The target is a putative PIN family toxin component of a toxin-antitoxin system from Eubacteriales.

Target sequence: MSKIKVVADTNIFINSWFSSNHFYCDAVIDLIDNKKIELVFSQDTIGELFYVVKNFVYHAFNDKQIQFEYMHMLSEIFFESSSVNTSKTECPKIKDSSDEMFLKTAIESNADYIVSDDKESGMHIVKLDSIKIVNSKQFVSMYERLCV

Starting nanobody (VHH), numbered sequentially along the chain: DVQLVESGGGLVQPGGSLRLSCAASGRTFSTDAMGWFRQAPGKAREFVVAISSDGSTRDAVSLEGRFTISRDNAKNTVYLQINSLRPEDTAVYYCASSPYDVIHSSIFRYGIAYWGQGTLVTVSS

This is the structural model for those sequences.
Amino acid sequence: MSKIKVVADTNIFINSWFSSNHFYCDAVIDLIDNKKIELVFSQDTIGELFYVVKNFVYHAFNDKQIQFEYMHMLSEIFFESSSVNTSKTECPKIKDSSDEMFLKTAIESNADYIVSDDKESGMHIVKLDSIKIVNSKQFVSMYERLCV
Amino acid sequence: DVQLVESGGGLVQPGGSLRLSCAASGRTFSTDAMGWFRQAPGKAREFVVAISSDGSTRDAVSLEGRFTISRDNAKNTVYLQINSLRPEDTAVYYCASSPYDVIHSSIFRYGIAYWGQGTLVTVSS
């Protein structure tokens, strides 16, 4: 069976790596790391993730070695993932236009899911053809039922 | 800087249980995060479970809680309890340590981590 193709909101990574008690974000990251799902980025989504992670590690750690390890880790994750060019991709407008890049990435890649815990972006009310927009809890529950 | 030696692998029947041990030597065990990974033939090495220096744990969602990690800092040893064994659990199990004391599988996979040589678990009827 082919892997489920997923676009993950930046905060899935941030909540898992830099916060505690985000069980469902941790579960999504585990699926990525264990190669159980196909993660997809665009130029915009990976760019935001690198920027945000850099800012978090700079403030979270005084040790340059661990700061560099997070950046290297993100580079490896990106290298192992799929990528698409969304420079010509259109998507429905949403309340938080800065999050339209996740819609564009999913549309361009024909992703199965967008996973986001951000209730305020307006993404969750958007209807896309075959693409489901879910939070991390919904995704994990759904994956467990579909699991191979 | 650190040596990890796994033990406790072997042949078990489906439905059985097994406890793996990983003895650590070298750098200070008590401040490291410790984890277990496994690799079935022809597959990528996958995360099983990890434990931080303060005892917080994180396990892979696909393993349905059948895998429990514990640590004994006095003995510099980490344990993996595997219950309700299934044929798909057949793999070489690896112990890992990370000096960063974080339990996210990404840091073990991609960052600086020390690995044992592995112990084979075979589950067959």
């Amino acid at each position: 069976m082919s892997k489920i193709k997923v676009v993950a909101d930046t905060n899935i990574f941030i909540n898992s790596w830099f916060s505690s008690n985000h069980f469902y974000c941790d579960a999504v990251i585990d699926l990525i790391d264990n190669k159980k799902i196909e993660l997809v980025f665009s130029q915009d989504t990976i760019g935001e993730l690198f920027y945000v992670v850099k800012n978090f590690v700079y403030h979270a750690f005084n040790d340059k070695q661990i700061q560099f390890e997070y950046m290297h880790m993100l580079s490896e994750i990106f290298f192992e993932s799929s990528s698409v060019n969304t420079s010509k991709t259109e998507c429905p407008k949403i309340k938080d236009s800065s999050d339209e890049m996740f819609l564009k990435t999913a549309i361009e890649s024909n992703a199965d899911y967008i996973v986001s815990d951000d209730k305020e972006s307006g993404m969750h009310i958007v209807k896309l053809d075959s693409i489901k927009i879910v939070n991390s809890k919904q995704f994990v529950s759904m994956y467990e039922r579909l699991c191979v | 800087d650190v040596q990890l030696v796994e033990s406790g692998g072997g042949l078990v029947q489906p439905g059985g249980s097994l406890r793996l041990s990983c003895a650590a030597s070298g750098r200070t065990f008590s401040t490291d995060a410790m984890g277990w990974f496994r690799q079935a033939p022809g597959k990528a090495r996958e995360f099983v479970v990890a434990i931080s220096s303060d005892g917080s744990t994180r396990d892979a969602v696909s393993l349905e809680g059948r895998f429990t990690i514990s640590r004994d800092n006095a003995k510099n040893t980490v344990y993996l309890q595997i219950n309700s064994l299934r044929p798909e659990d057949t793999a070489v199990y690896y112990c890992a340590s990370s000096p960063y004391d974080v339990i996210h599988s990404s840091i073990f996979r991609y960052g600086i981590a020390y690995w044992g040589q592995g112990t084979l678990v075979t589950v067959s009827s």

All structures and outcomes here are computed rather than measured, so real binding may differ.

In the starting binder's CDR3 loop, H104 rests against target W17 and S105 hydrogen-bonds to target D33. What do H104Y and S105D together do to binding?

Result: They are predicted to impair it severely, so the starting design remains the template for the next change. The variant finds no reliable position on the target. Repulsion between the new aspartate and target D33 is plausible, but the larger tyrosine could also be responsible.

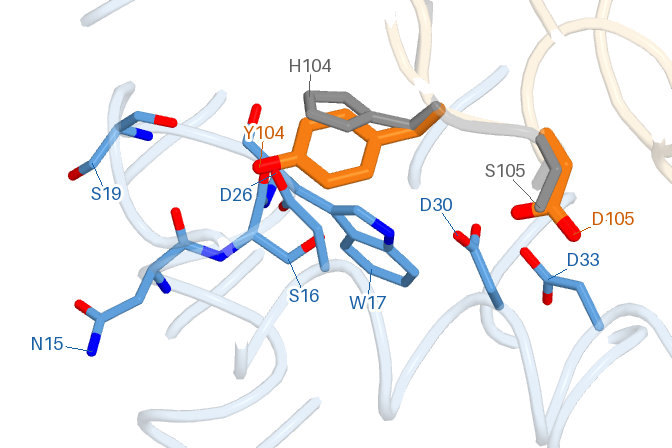
H104Y and S105D laid onto the template's pose, with old side chains in gray, new ones in orange and target residues, including W17, D30 and D33, in blue. Dashes in these pictures mark polar contacts in a single prediction; only those that persist from model to model count as bonds in the text.

Binder I107, also in CDR3, touches target M73. Does I107F weaken the interaction?

Result: No, the predicted interaction tightens, and this variant becomes the template. F107 keeps M73 and also reaches target I66, E69 and Y70, probably because a broad ring covers more of this helix. Elsewhere, binder V61 gains a backbone hydrogen bond to target D30, and binder Y110 gains hydrogen bonds to target K35 and E80.

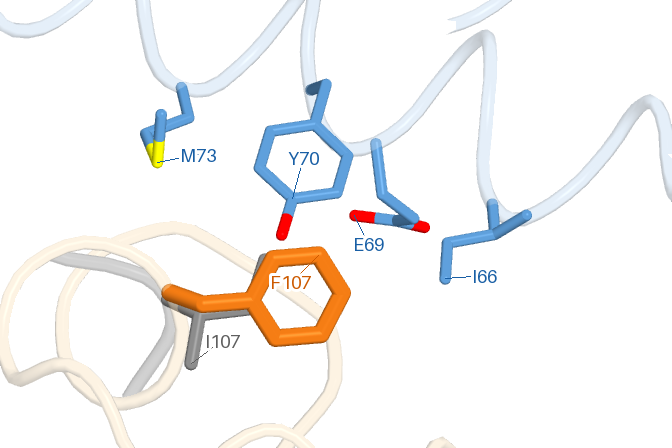
I107F beside target I66, E69, Y70 and M73.

In this template, binder S105 hydrogen-bonds to target D30 and D33. How would you sum up the effect of S105N?

Result: Decline. The predicted loss is large, with no convincing bound arrangement. Asparagine can also donate hydrogen bonds, so the site may depend on the short reach of serine's hydroxyl.

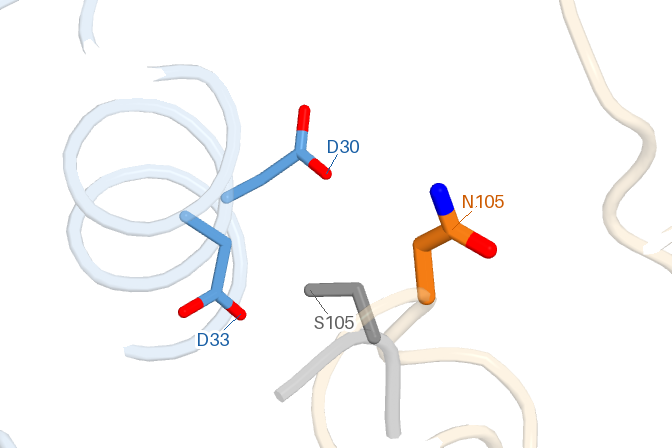
S105N with target D30 and D33.

Next along CDR3, S106 lies against target W17 and M73 and hydrogen-bonds to W17 and D33, also engaging D33 through its backbone. What would you expect S106G to do to binding strength, if anything?

Result: Probably weaken it, according to the prediction. G106 only grazes target D33 and M73. Binder H104 gains a hydrogen bond to the backbone of target W17, but binder V61, H104 and R109 lose their packing against target F23, M73 and D33, respectively. Removing the hydroxyl likely frees an anchor and loosens the loop.

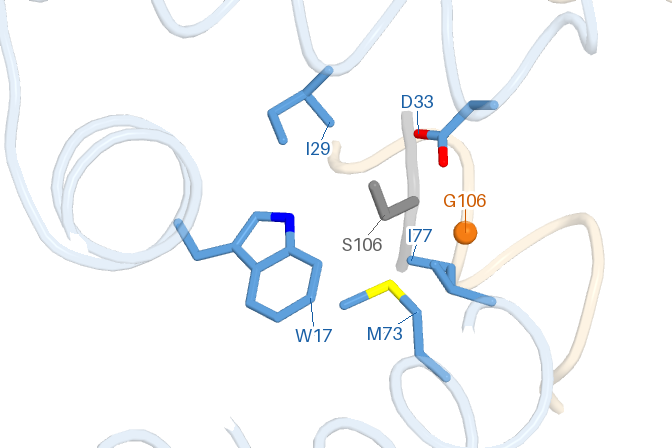
S106G among target W17, D33 and M73.

Binder Y110 in CDR3 lies across target M73, E76, I77 and E80 and hydrogen-bonds to K35 and E80. Is binding gained or reduced with Y110Q?

Result: Greatly reduced in the prediction, which cannot place the binder with any certainty. Glutamine may be too small to cover this stretch of helix, and it has no charge to attract the glutamates in compensation.

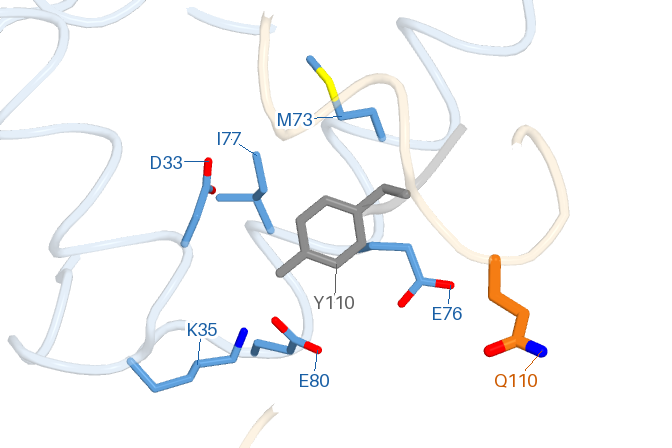
Y110Q overlaid on the template's pose, near target K35, M73, E76, I77 and E80.

Return to binder S105, the hydrogen-bond partner of target D30 and D33. What does S105R do to binding?

Result: It sharply impairs predicted binding, and no dependable complex emerges. A positive charge looks well matched to aspartates, but arginine probably cannot fit where serine sits. As with asparagine, size seems to be the obstacle.

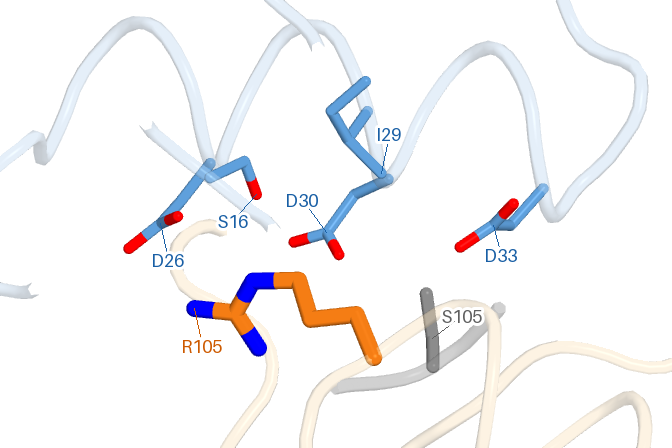
S105R near target D26, I29, D30 and D33.

Binder R58 in CDR2 forms salt bridges with target D26 and D30 and a hydrogen bond to the D26 backbone, while binder S106 contacts target W17, D33 and M73. Do R58W and S106R together weaken the interaction?

Result: Yes, the modelled interaction is far weaker, with no settled orientation. Tryptophan cannot form salt bridges and arginine may crowd the serine's site, but this variant cannot separate those effects.

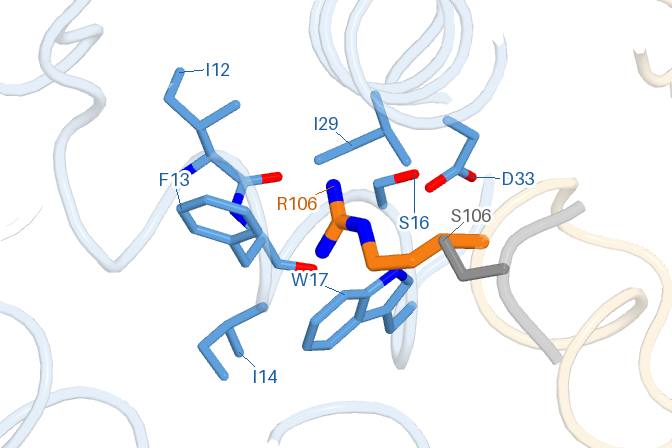
The S106R change laid onto the template's pose, near target S16, W17, I29 and D33.

Binder V102 in CDR3 only brushes target I66 and Y70. What verdict describes the consequence of V102P?

Result: Decline, and the computed drop is steep. P102 still skims target Y70, but binder F107 loses target M73, and the hydrogen bonds from binder V61 to target D30 and binder Y110 to target K35 disappear. Proline restricts the backbone, so it may reshape the loop from a position that itself makes little contact.

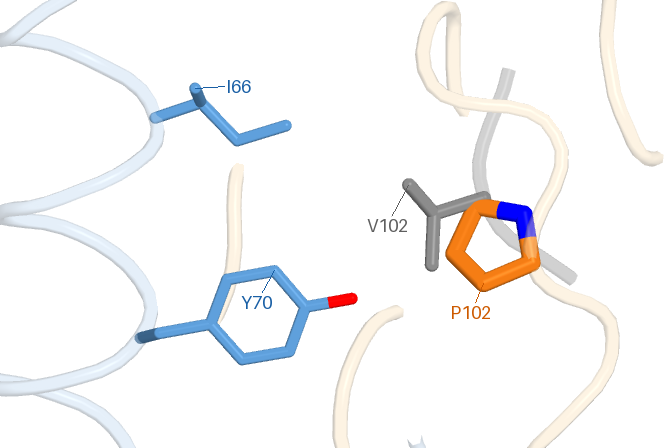
V102P beside target I66 and Y70.

Binder S106 hydrogen-bonds to target W17 and D33, and binder Y110 lies along the target helix from M73 to E80. What, if anything, would you expect from combining S106F and Y110S?

Result: Probably much weaker binding, as the prediction yields no trustworthy complex. Phenylalanine adds bulk and removes a hydroxyl, while serine gives up tyrosine's reach. Either change, or both, could explain the loss.

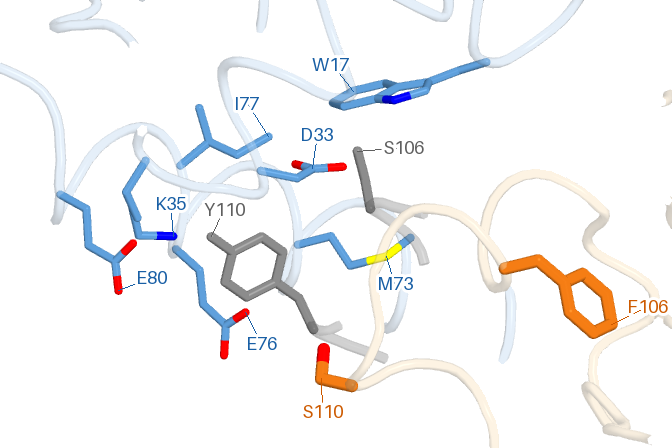
S106F and Y110S with target W17, D33, M73, E76 and E80.

Binder G111 in CDR3 makes only glancing contact with target E69. Is binding gained or reduced with G111L?

Result: Reduced, by a wide predicted margin. L111 does settle against E69, and binder Y110 gains a hydrogen bond to target E76. However, binder R58 loses its salt bridge to target D30, and binder F47 and H104 lose hydrogen bonds to target N34 and Y70, respectively. Making room for a side chain this large may shift the whole binder.

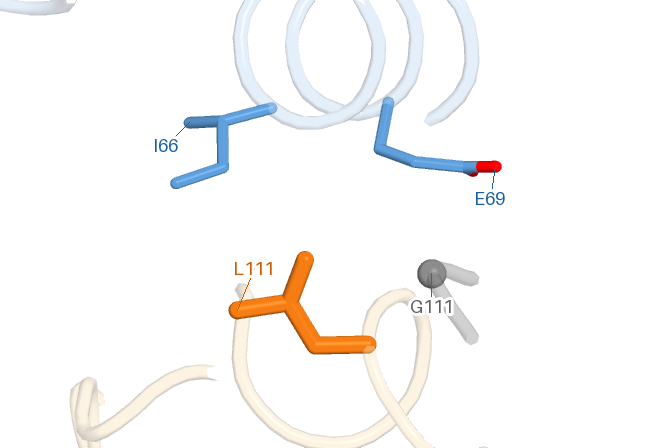
G111L near target I66 and E69, with the template laid onto the variant's pose.

Binder R58 pairs with target D26 and D30, whereas binder G111 hardly meets target E69. What do R58L and G111A together do to binding?

Result: They are predicted to impair it greatly, leaving the binder's placement uncertain. Losing a positive charge beside the aspartates is a reasonable suspect, although neither change is tested alone.

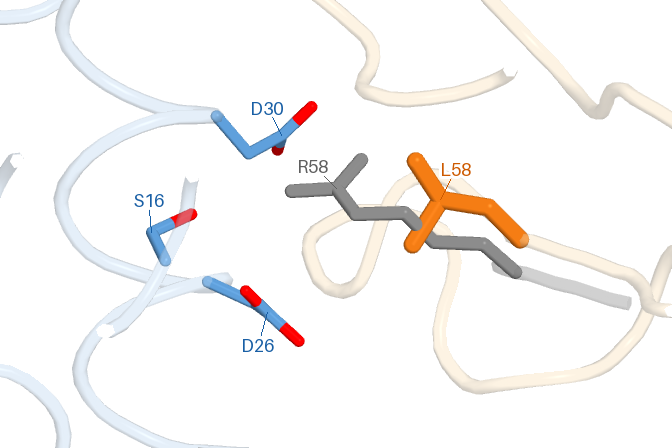
The R58L change with target S16, D26 and D30.

Binder F107 nestles against target I66, E69, Y70 and M73. Does F107D weaken the interaction?

Result: Yes, drastically in the prediction, and no credible bound position remains. Aspartate likely loses the ring's nonpolar packing while bringing a negative charge close to target E69.

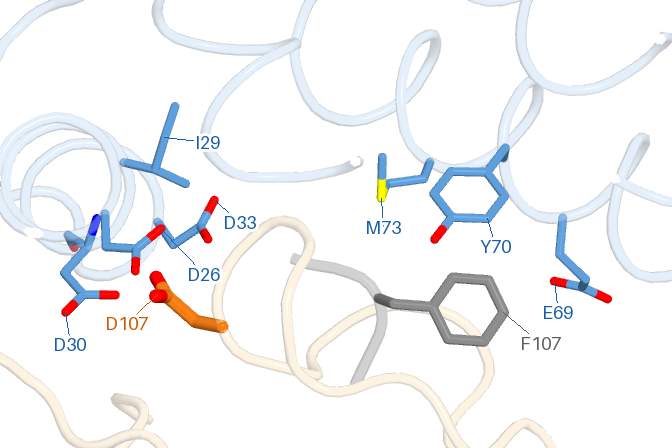
F107D overlaid on the template's pose, with target residues including E69, Y70 and M73.

Binder Y110 contacts target K35, M73, E76, I77 and E80, and its neighbor G111 just grazes target E69. What follows from Y110R with G111A?

Result: Improvement in predicted binding, so both changes join I107F in the template. R110 forms salt bridges with target D33, E76 and E80 while lying against M73 and E76. A111 has no lasting target contact. Binder V61 and V102 gain packing against target D26 and F61, respectively, while binder E46 and F47 lose contacts with target N34 and binder H104 loses target M73. A long, positive side chain plausibly suits this acidic patch, but alanine may also help by steadying the loop, so the credit belongs to the pair.

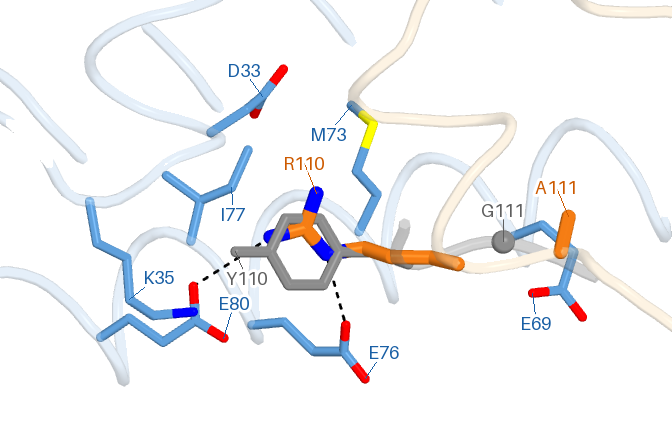
Y110R and G111A among target D33, E69, M73, E76 and E80.

In the new template, binder S106 still hydrogen-bonds to target W17 and D33. What would you expect S106R alone to do to binding strength?

Result: Probably weaken it a great deal, the prediction suggests. R106 makes salt bridges with target D33 and E80 and touches M73 and I77, while binder R110 picks up target E69 and H72. Yet binder S105 and R109 lose their hydrogen bonds to target D33, and binder Y100 loses target E69. The new charge pairs apparently cannot repay the disruption around D33.

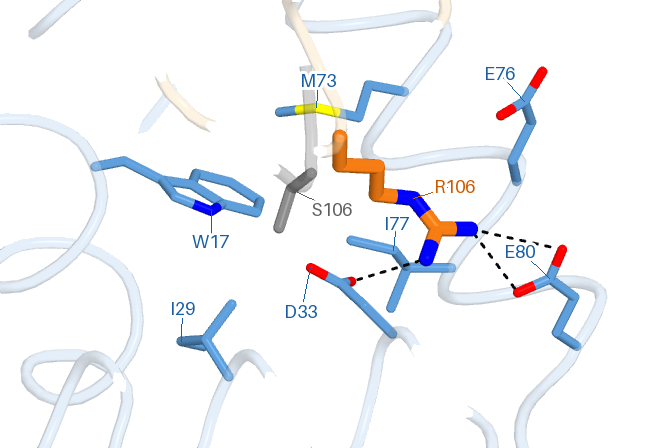
S106R with target W17, D33, M73, I77 and E80.

Binder H104 now sits against target W17 and Y70 and hydrogen-bonds to Y70. Is binding gained or reduced with H104W?

Result: Predicted binding is heavily reduced, with no well-defined complex. Tryptophan may be too large for this site and unable to reproduce histidine's hydrogen bond. The earlier variant containing H104Y fits that reading, though it also carries S105D.

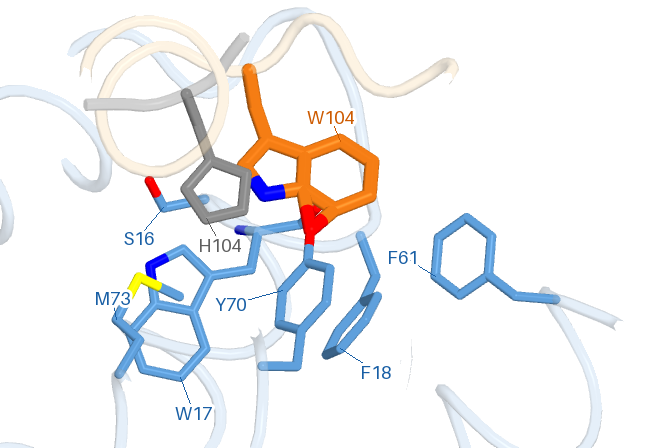
H104W near target W17, F61, Y70 and M73.

Binder F107 continues to cover target I66, E69, Y70 and M73. What does F107V do to binding?

Result: It strongly impairs modelled binding. V107 reaches only Y70 and M73. Binder Y100 trades target E69 for D63, binder H104 moves its hydrogen bond from target Y70 to S16, and binder V61 loses its backbone bond to target D30. Taken with isoleucine and aspartate, this suggests that the position needs both nonpolar character and a broad surface.

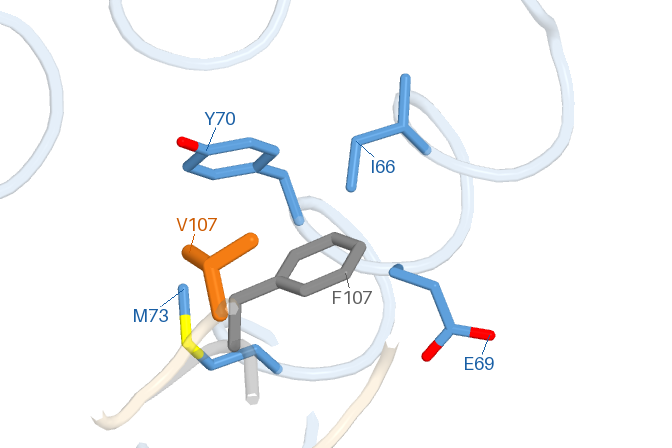
F107V beside target I66, E69, Y70 and M73.

The best design overall carries I107F, Y110R and G111A, and is predicted to bind far better than the starting nanobody.

Final sequence: DVQLVESGGGLVQPGGSLRLSCAASGRTFSTDAMGWFRQAPGKAREFVVAISSDGSTRDAVSLEGRFTISRDNAKNTVYLQINSLRPEDTAVYYCASSPYDVIHSSFFRRAIAYWGQGTLVTVSS

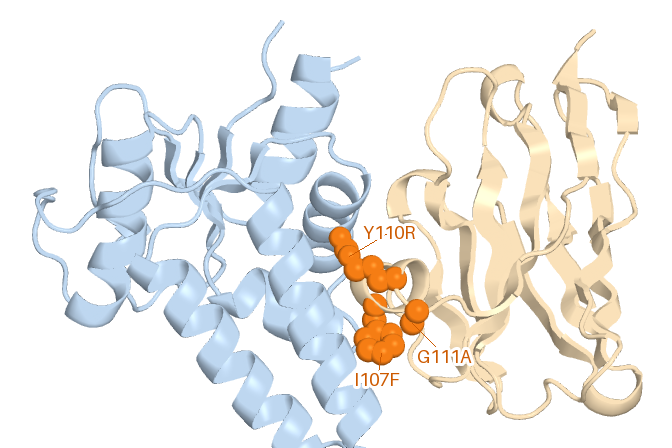
The final complex, with the target in pale blue, the binder in pale orange and the side chains changed by I107F, Y110R and G111A as orange spheres.

Against this target, the predictions favor an interface carried mainly by CDR3. They prefer an aromatic ring at binder position 107, covering target I66, E69, Y70 and M73, and arginine at 110, facing target D33, E76 and E80 and accompanied by alanine at 111. They also favor keeping small serines at binder positions 105 and 106 to hydrogen-bond with target D33, and histidine at 104 against target W17 and Y70. Around this core, binder Y100 meets target Q65, I66 and E69, and binder R109 meets target D33 and N34. Outside CDR3, binder framework residue V61 rests on target F23, D26 and A27, and binder R58 pairs with target D26, although its replacements are only tested alongside other changes.

The predictions disfavor larger side chains at binder positions 104 to 106, glycine at 106, a small or acidic residue at 107, glutamine at 110, proline at 102 and leucine at 111. They favor added positive charge only where it fits without disturbing the hydrogen bonds around target D33.